The target was a response regulator transcription factor from Micromonosporaceae, possibly a single domain of it.

Target sequence: MLTALQHEIVRMLARGASDRHIAHRLGLGLRTVQRHVSTIMQLLRVQSRFEAGVAVTRAGLLEELDAGARRSTDPTPDRPGGSGATT

Starting binder: SEAEEELADKKISLARYAVKLEKYLEAGDKKKAKKIADKMFKLQQKMKKLIIDSGLISEDNFNFLKDALNYIKKRMKQ

Structure prediction before any mutation:
């Protein structure tokens, strides 16, 4: 089971954030982030940061498909070209 | 920086391709799997160029690309 902190770290891992970037963003020491990343990779049973990102994306993609099905019942009000993209 | 954000976007895209690759391989759709793998290889090459050109060389970025390549090779072998 991932803590709320570890869930946020997992989201950054999916974006390929470095341990330094994660540490700065969350206000944590670098070694603390490295330990959390190691624990997360162990929990996900993956051997690399790339594989961790794939596992997180797989879980999020399934949720996205479920959410997309609900959004498909109505026309999406997305602002093409008018909204700032966030990733 | 803009280069870091662009690299992050490409990493997300590569992971999304990896999920599609798994899906097509599980379904036995080797044609679509090959297409996705080719797109992933091209994207990886663009990411490598971006890392070098933008001065983003790091152990994390290098290992990410190496691990992505190994993942693709492993999956396509099966």
């Amino acid at each position: 089971m991932l803590t709320a902190l570890q869930h946020e770290i997992v989201r950054m891992l999916a974006r390929g954030a470095s341990d330094r970037h994660i540490a700065h963003r969350l206000g944590l020491g670098l070694r603390t982030v490295q330990r959390h990343v190691s624990t997360i990779m162990q929990l996900l049973r993956v051997q690399s940061r790339f594989e961790a990102g794939v596992a997180v994306t797989r879980a999020g993609l399934l949720e996205e498909l479920d959410a997309g099905a609900r959004r498909s019942t109505d026309p999406t009000p997305d602002r093409p070209g008018g909204s700032g993209a966030t990733t | 920086s803009e280069a870091e954000e662009e690299l992050a976007d490409k990493k997300i895209s590569l992971a999304r391709y990896a999920v599609k690759l798994e899906k097509y391989l599980e379904a036995g759709d080797k044609k679509k799997a090959k297409k996705i793998a080719d797109k992933m290889f091209k994207l990886q090459q663009k990411m490598k160029k971006l890392i070098i050109d933008s001065g983003l060389i790091s152990e994390d970025n290098f290992n990410f690309l190496k691990d992505a390549l190994n993942y693709i090779k492993k999956r396509m072998k099966q």

All structures and binding changes described here were computed rather than measured.

## Variant 1

p.Val19Ala made predicted binding weaker. In the binder's first helix, Val19 had rested against target Thr57 and Arg58, whereas the shorter alanine reached only Arg58. That arginine also switched its salt bridge from binder Glu22 to Glu26. The starting design remained the running best.

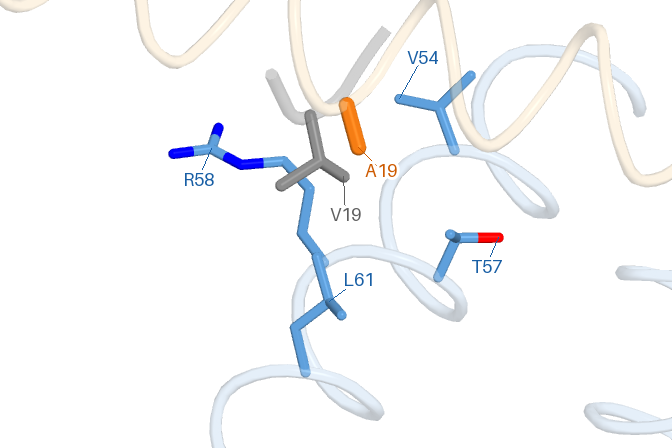
p.Val19Ala near target Thr57 and Arg58, with the old side chain gray, the new one orange and target residues blue. Dashes in these pictures mark polar contacts in a single prediction; the text counts only contacts that most of the models share.

## Variant 2

When p.Val19Gln/p.Ala68Glu was introduced, the modelled complex was much weaker, and the binder could not be placed reliably. Val19 had met target Thr57 and Arg58, while Ala68, in the binder's third helix, had lain against target Phe50. Polar groups may have suited these snug sites poorly, but neither substitution could be blamed alone. Both were dropped.

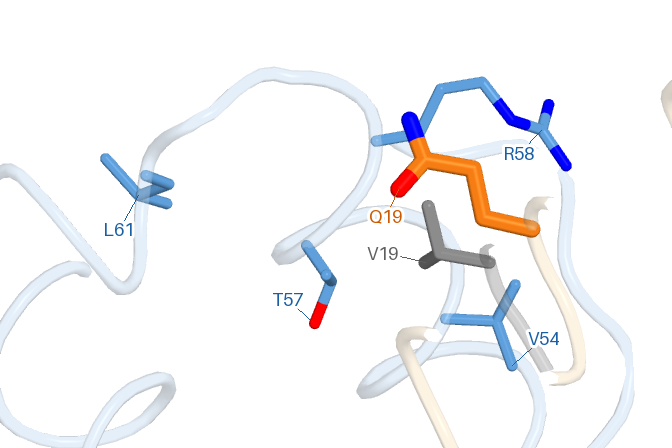
p.Val19Gln with target Val54, Thr57, Arg58 and Leu61.

## Variant 3

Compared with the running best, p.Ala15Ile was predicted to bind far better. Alanine at this first-helix position had touched target Thr57; isoleucine instead met Phe50, Gly53 and Val54. Its branched hydrocarbon probably filled the room left by the target's glycine. The binder also shifted, bringing its Ala18 to target Phe50, Phe64 to target Gly16, and Glu26 into a salt bridge with target Arg58. This became the running best.

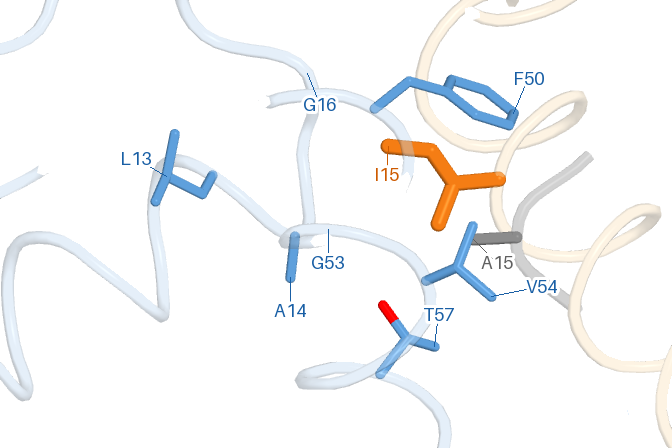
p.Ala15Ile among target Phe50, Gly53, Val54 and Thr57.

## Variant 4

Carrying p.Lys11Thr/p.Tyr17His, the binder was expected to bind much less readily. In its first helix, Lys11 had lain against the target's Gly16 loop, but threonine only grazed target Ala14. Histidine lost Tyr17's faint contact with target Thr76 and Asp78, and the binder moved. Threonine's shorter reach was a plausible cause, though untested alone. Neither substitution was kept.

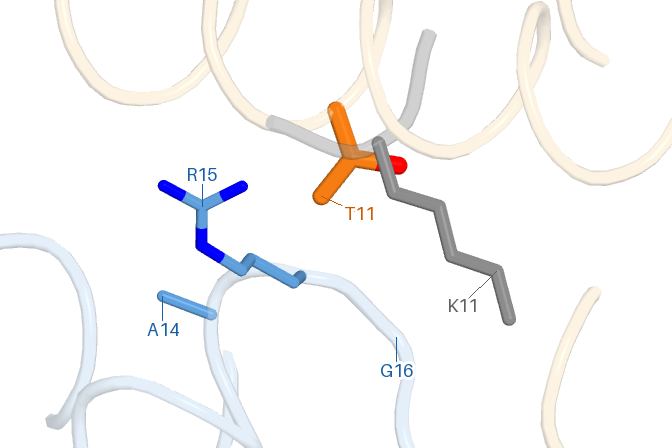
p.Lys11Thr beside target Ala14, Arg15 and Gly16.

## Variant 5

p.Tyr17Glu/p.Glu26Gln left predicted binding about the same. Binder residue 17 lost its marginal contact with the target's tail, and neutral Gln26 gave up the salt bridge to target Arg58. Both contacts therefore seemed dispensable, which made Lys11 the likelier source of the previous loss. The running best stood.

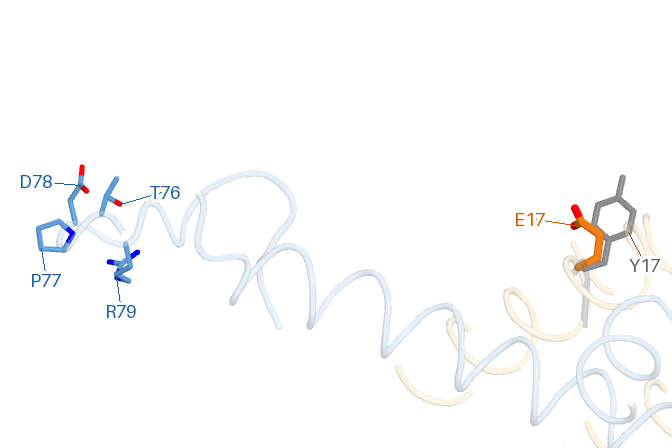
p.Tyr17Glu with target Thr76, Pro77, Asp78 and Arg79.

## Variant 6

With p.Ala8Thr/p.Val19Ala, the modelled complex was tighter. Binder residue 8 only brushed target Arg15, before and after. Ala19 retained target Arg58 but gave up Val54 and Thr57, and binder Glu22 lost its salt bridge to Arg58. These contacts did not explain the gain. Since p.Val19Ala alone had been unfavorable in variant 1, either Thr8 or the shifted Ile15 background may have made the difference. Both substitutions entered the running best.

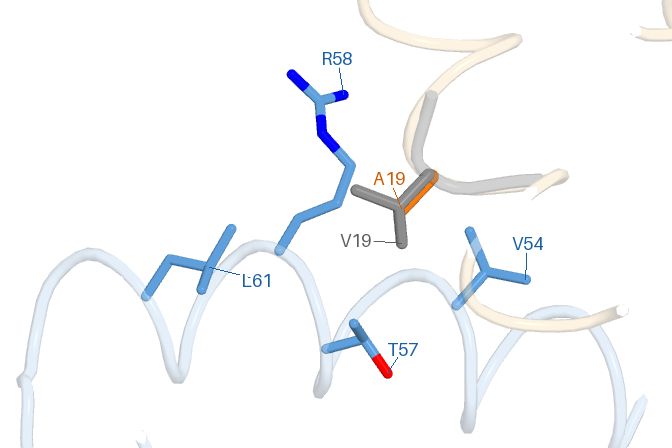
p.Val19Ala with target Val54, Thr57, Arg58 and Leu61.

## Variant 7

Against the running best, p.Lys11Gln/p.Glu22Gln came out far worse in predicted binding. The binder's new glutamines kept the old contacts, residue 11 with target Gly16 and residue 22 with target Arg58, so packing offered no explanation. Each substitution removed a charge, which may have mattered, particularly beside the arginine. The pair was discarded.

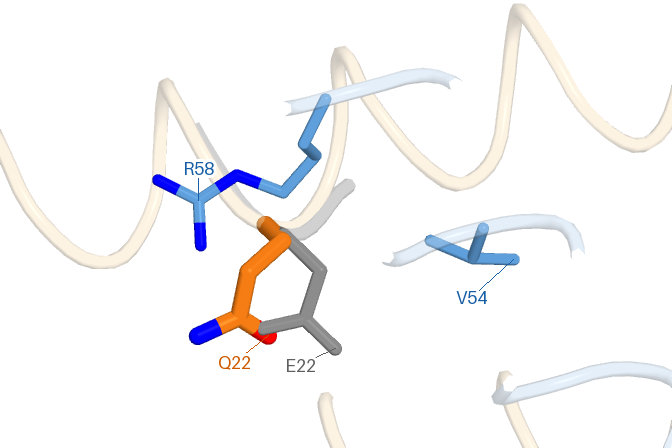
p.Glu22Gln beside target Val54 and Arg58.

## Variant 8

p.Ala18Ser/p.Ala19Gly/p.Asp67Glu gave a binder expected to engage the target much less readily. Ser18 kept alanine's contacts with target Phe50 and Val54 but brought a hydroxyl to that nonpolar surface. Gly19 barely reached target Val54 and Arg58, and glycine tends to destabilize helices. In the third helix, Glu67 retained target Ser48 and added a hydrogen bond to the Phe50 backbone. The first-helix substitutions were the likelier liabilities, but none of the three was kept.

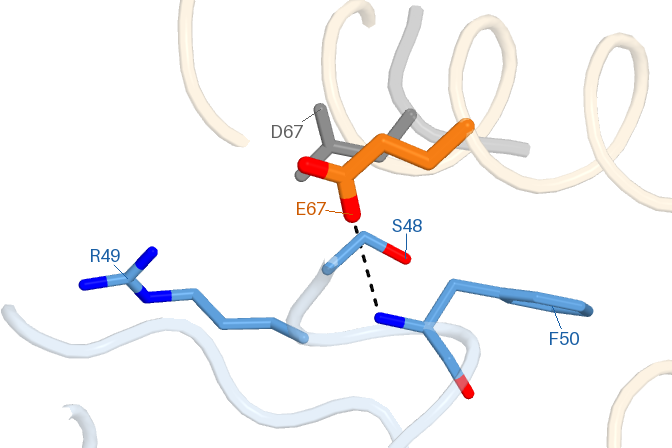
p.Asp67Glu beside target Ser48, Arg49 and Phe50.

## Variant 9

p.Lys11Glu/p.Ile15Val/p.Glu26Met made predicted binding much weaker and left the binder's placement uncertain. The substitutions reversed the charge beside target Gly16, shortened the side chain that had met target Ala14, Phe50, Gly53 and Val54, and removed a salt-bridge partner of target Arg58. Variant 5 had tolerated losing that bridge, so positions 11 and 15 were the stronger suspects. The running best was unchanged.

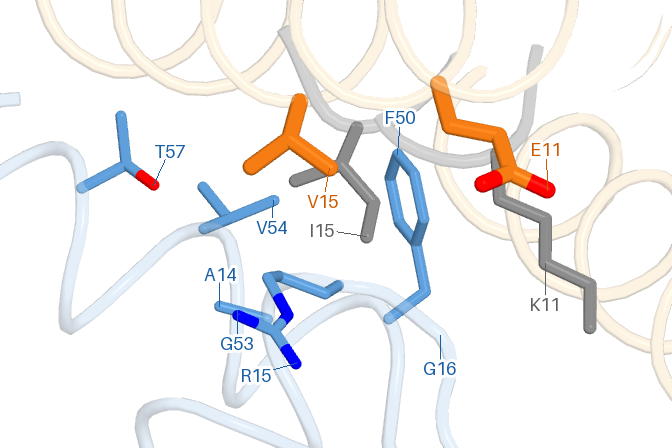
p.Ile15Val and p.Lys11Glu near target Ala14, Gly16, Phe50 and Val54.

## Variant 10

When p.Lys23Ile/p.Asp67Glu/p.Tyr71Phe was introduced, the computed complex was tighter. Binder Lys23 had made no lasting contact, whereas isoleucine met target Arg58 and Leu61, extending the first helix's nonpolar face. Glu67 kept target Ser48 and reached Phe50, hydrogen bonding to its backbone. Phe71, lacking tyrosine's hydroxyl, added target Val54 to its contacts with Phe50 and Glu51. Binder Glu22 also regained its salt bridge to Arg58. The credit could not be divided, and all three joined the running best.

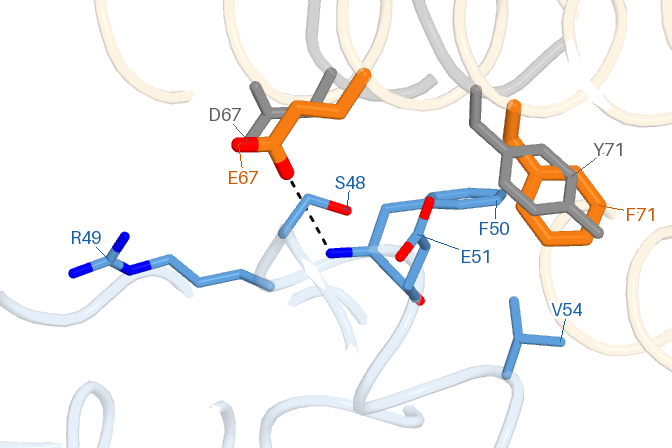
p.Tyr71Phe and p.Asp67Glu with target Ser48, Phe50, Glu51 and Val54.

## Variant 11

Relative to the running best, p.Ile15Glu was predicted to bind far worse. Binder Ile15 had touched target Ala14, Phe50, Val54 and Thr57; glutamate kept the first two and met Gly53, but lost Val54 and Thr57. Binder Phe64 also left target Gly16. Burying a carboxylate in this largely nonpolar site was probably costly, consistent with the gain from isoleucine in variant 3. Ile15 stayed.

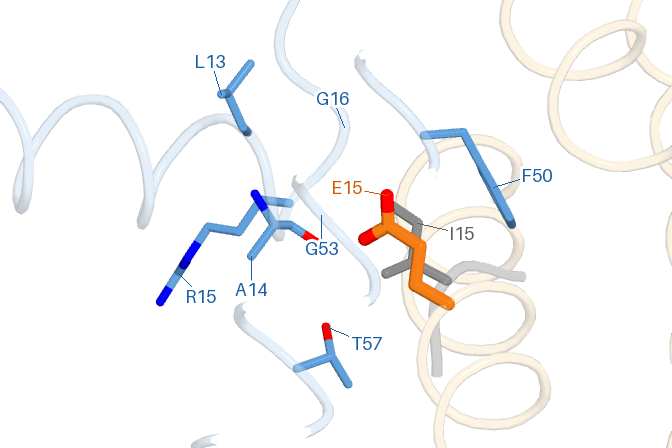
p.Ile15Glu among target Ala14, Phe50, Gly53 and Thr57.

## Variant 12

With p.Leu14Arg, the binder was expected to bind less readily. Both side chains at this first-helix position touched target Phe50, so the difference presumably lay in their chemistry: leucine offered the ring a compact hydrophobic surface, whereas arginine was flexible and charged. Leu14 was retained.

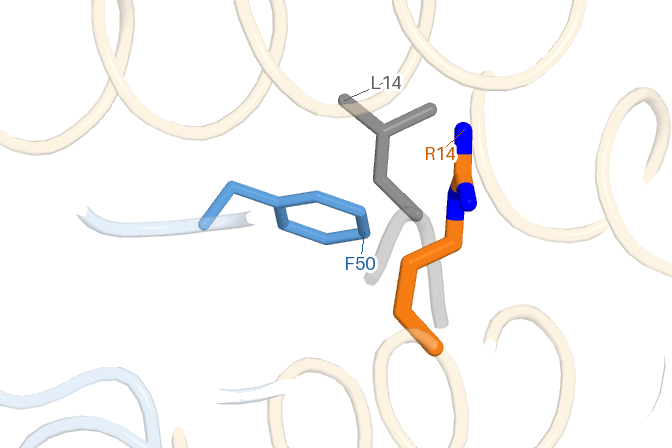
p.Leu14Arg against target Phe50.

## Variant 13

p.Glu67Arg made essentially no difference to predicted binding. Arginine still touched target Phe50, but lost the backbone hydrogen bond and the Ser48 contact, and placed its positive charge near target Arg49. Binder Leu14 also slipped off Phe50. Tolerance of a charge reversal suggested that position 67 contributed little. The running best kept Glu67.

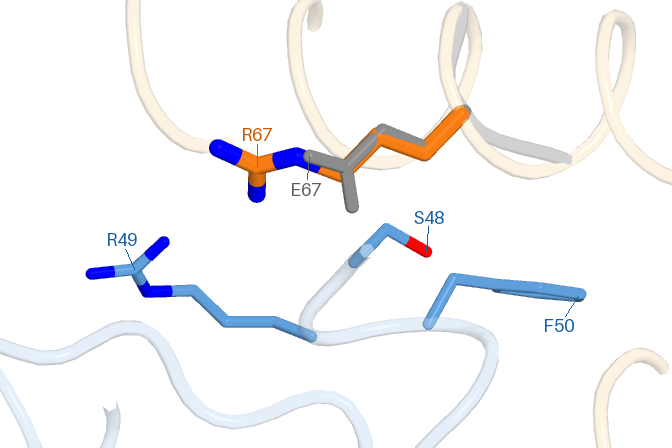
p.Glu67Arg near target Ser48, Arg49 and Phe50, with the old binder laid onto the new pose.

## Variant 14

Once p.Ala19Met/p.Glu22Ser/p.Ala68Asp was introduced, the modelled complex was much weaker. Met19 added target Leu61 to alanine's contacts with Thr57 and Arg58. Ser22, however, lost the salt bridge and scarcely touched Arg58, while Asp68 set a carboxylate against target Phe50. As in variant 2, an acid at binder position 68 accompanied a large loss, though again not in isolation. All three were dropped.

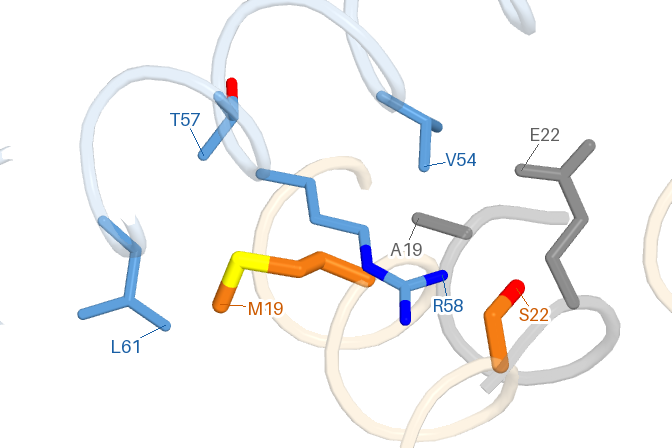
p.Ala19Met and p.Glu22Ser with target Thr57, Arg58 and Leu61.

## Variant 15

Set against the running best, p.Ala18Ile/p.Phe64Tyr was far worse in computed binding. Ile18 touched target Phe50 and Val54, as alanine had, while third-helix Tyr64 kept Phe50 but lost Gly16. Binder Leu14 and Ile15 also came away from Phe50, and Lys11 no longer lay against Gly16. Added bulk at either position may have pried apart a closely fitted cluster. Neither substitution was kept.

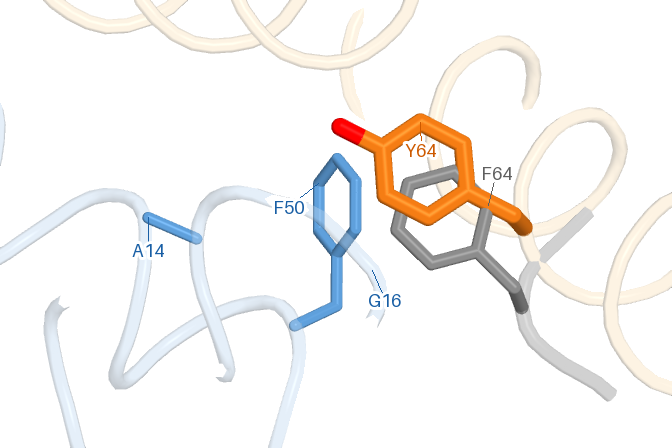
p.Phe64Tyr with target Ala14, Gly16 and Phe50.

## Variant 16

Bearing p.Ile23Leu, the binder was expected to bind about as before. Leucine preserved the contacts with target Arg58 and Leu61 and added Leu62, while binder Glu22 stopped packing against Arg58. This end of the interface apparently accepted either aliphatic shape. Ile23 remained in the running best.

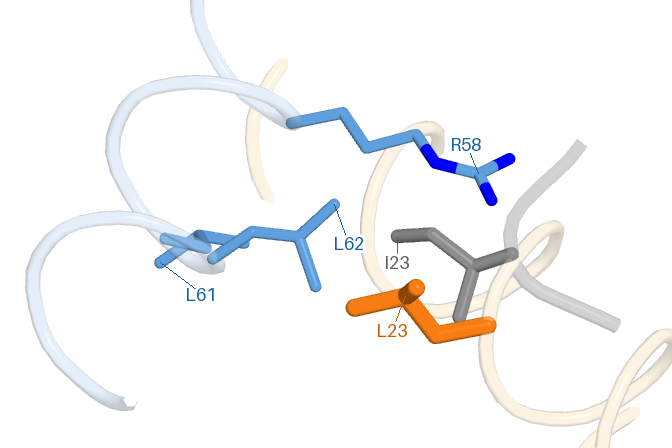
p.Ile23Leu beside target Arg58, Leu61 and Leu62.

## Variant 17

p.Asp53Glu/p.Glu67Asp left predicted binding essentially unchanged. Residue 53, in the binder's second helix, had no lasting target contact in either form. Asp67 still touched target Ser48 and Phe50 but lost the backbone hydrogen bond. Together with variant 13, this suggested that the gain in variant 10 owed more to Ile23 or Phe71. The running best stood.

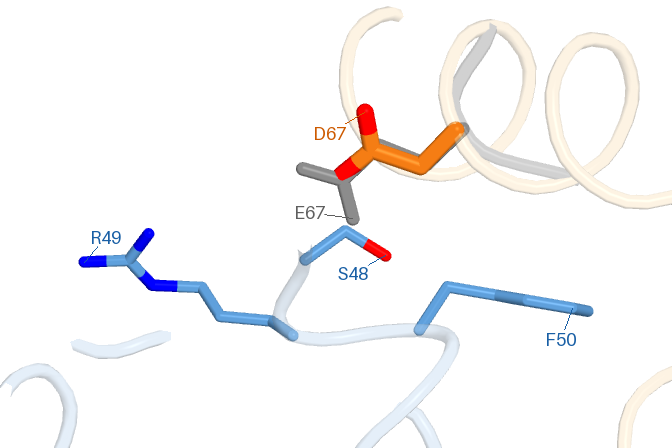
p.Glu67Asp beside target Ser48, Arg49 and Phe50.

## Variant 18

When p.Lys11Arg/p.Ile12Tyr was introduced, the modelled complex was weaker. Arg11 preserved lysine's packing and backbone hydrogen bond at target Gly16, and Tyr12 lay against target Arg15 as isoleucine had. Binder Phe64, however, lost Gly16. The larger side chains may have disturbed the fit around this loop, though their effects could not be separated. Neither was carried forward.

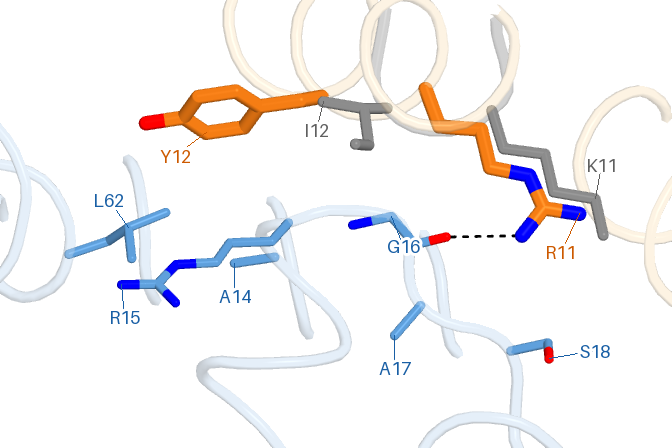
p.Lys11Arg and p.Ile12Tyr near target Ala14, Arg15 and Gly16.

## The resulting design

The best design overall was variant 10, carrying p.Ala8Thr/p.Ala15Ile/p.Val19Ala/p.Lys23Ile/p.Asp67Glu/p.Tyr71Phe. It was predicted to bind far better than the starting design, with a confidently modelled interface.

Final binder: SEAEEELTDKKISLIRYAAKLEIYLEAGDKKKAKKIADKMFKLQQKMKKLIIDSGLISEDNFNFLKEALNFIKKRMKQ

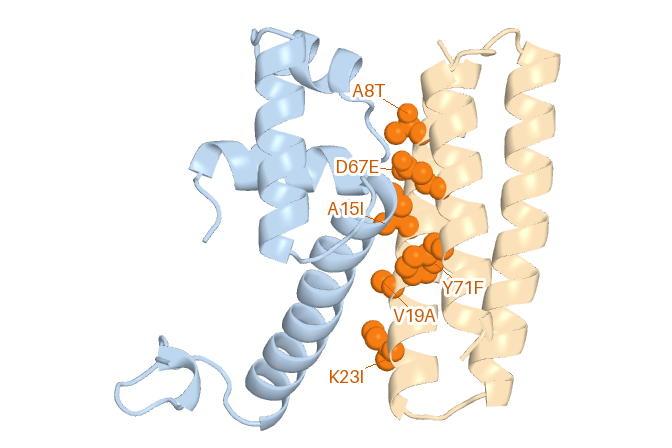
The final complex, with the target pale blue, the binder pale orange and side chains that differ from the start as orange spheres.

## What the predictions favored

The predictions favored nonpolar packing around target Phe50 and Val54, supplied by the binder's first and third helices. The clearest preference was for isoleucine at binder position 15, where alanine and glutamate each fared far worse. Leucine suited position 14 better than arginine. Evidence from combined substitutions also supported small alanines at 18 and 68 and phenylalanines at 64 and 71.

Along target Arg58 and Leu61, the favored binder had isoleucine or leucine at 23 and glutamate at 22, although the latter's salt bridge was not essential in every design. The choice between alanine and valine at 19 depended on context. At the target's Gly16 loop, lysine was the safest residue for binder position 11: every replacement accompanied weaker predicted binding, though none was tried alone.

Binder positions 17, 26, 53 and 67 appeared tolerant. Polar contacts from binder Asp60 to target Ser18 and Arg20, Lys74 to target Gln47, and Arg75 to target Glu51 were modelled but never varied. The predictions argued mainly against charge at binder positions 14 and 15 and, less conclusively, against acids at 68, glycine at 19 and added bulk at 18 or 64.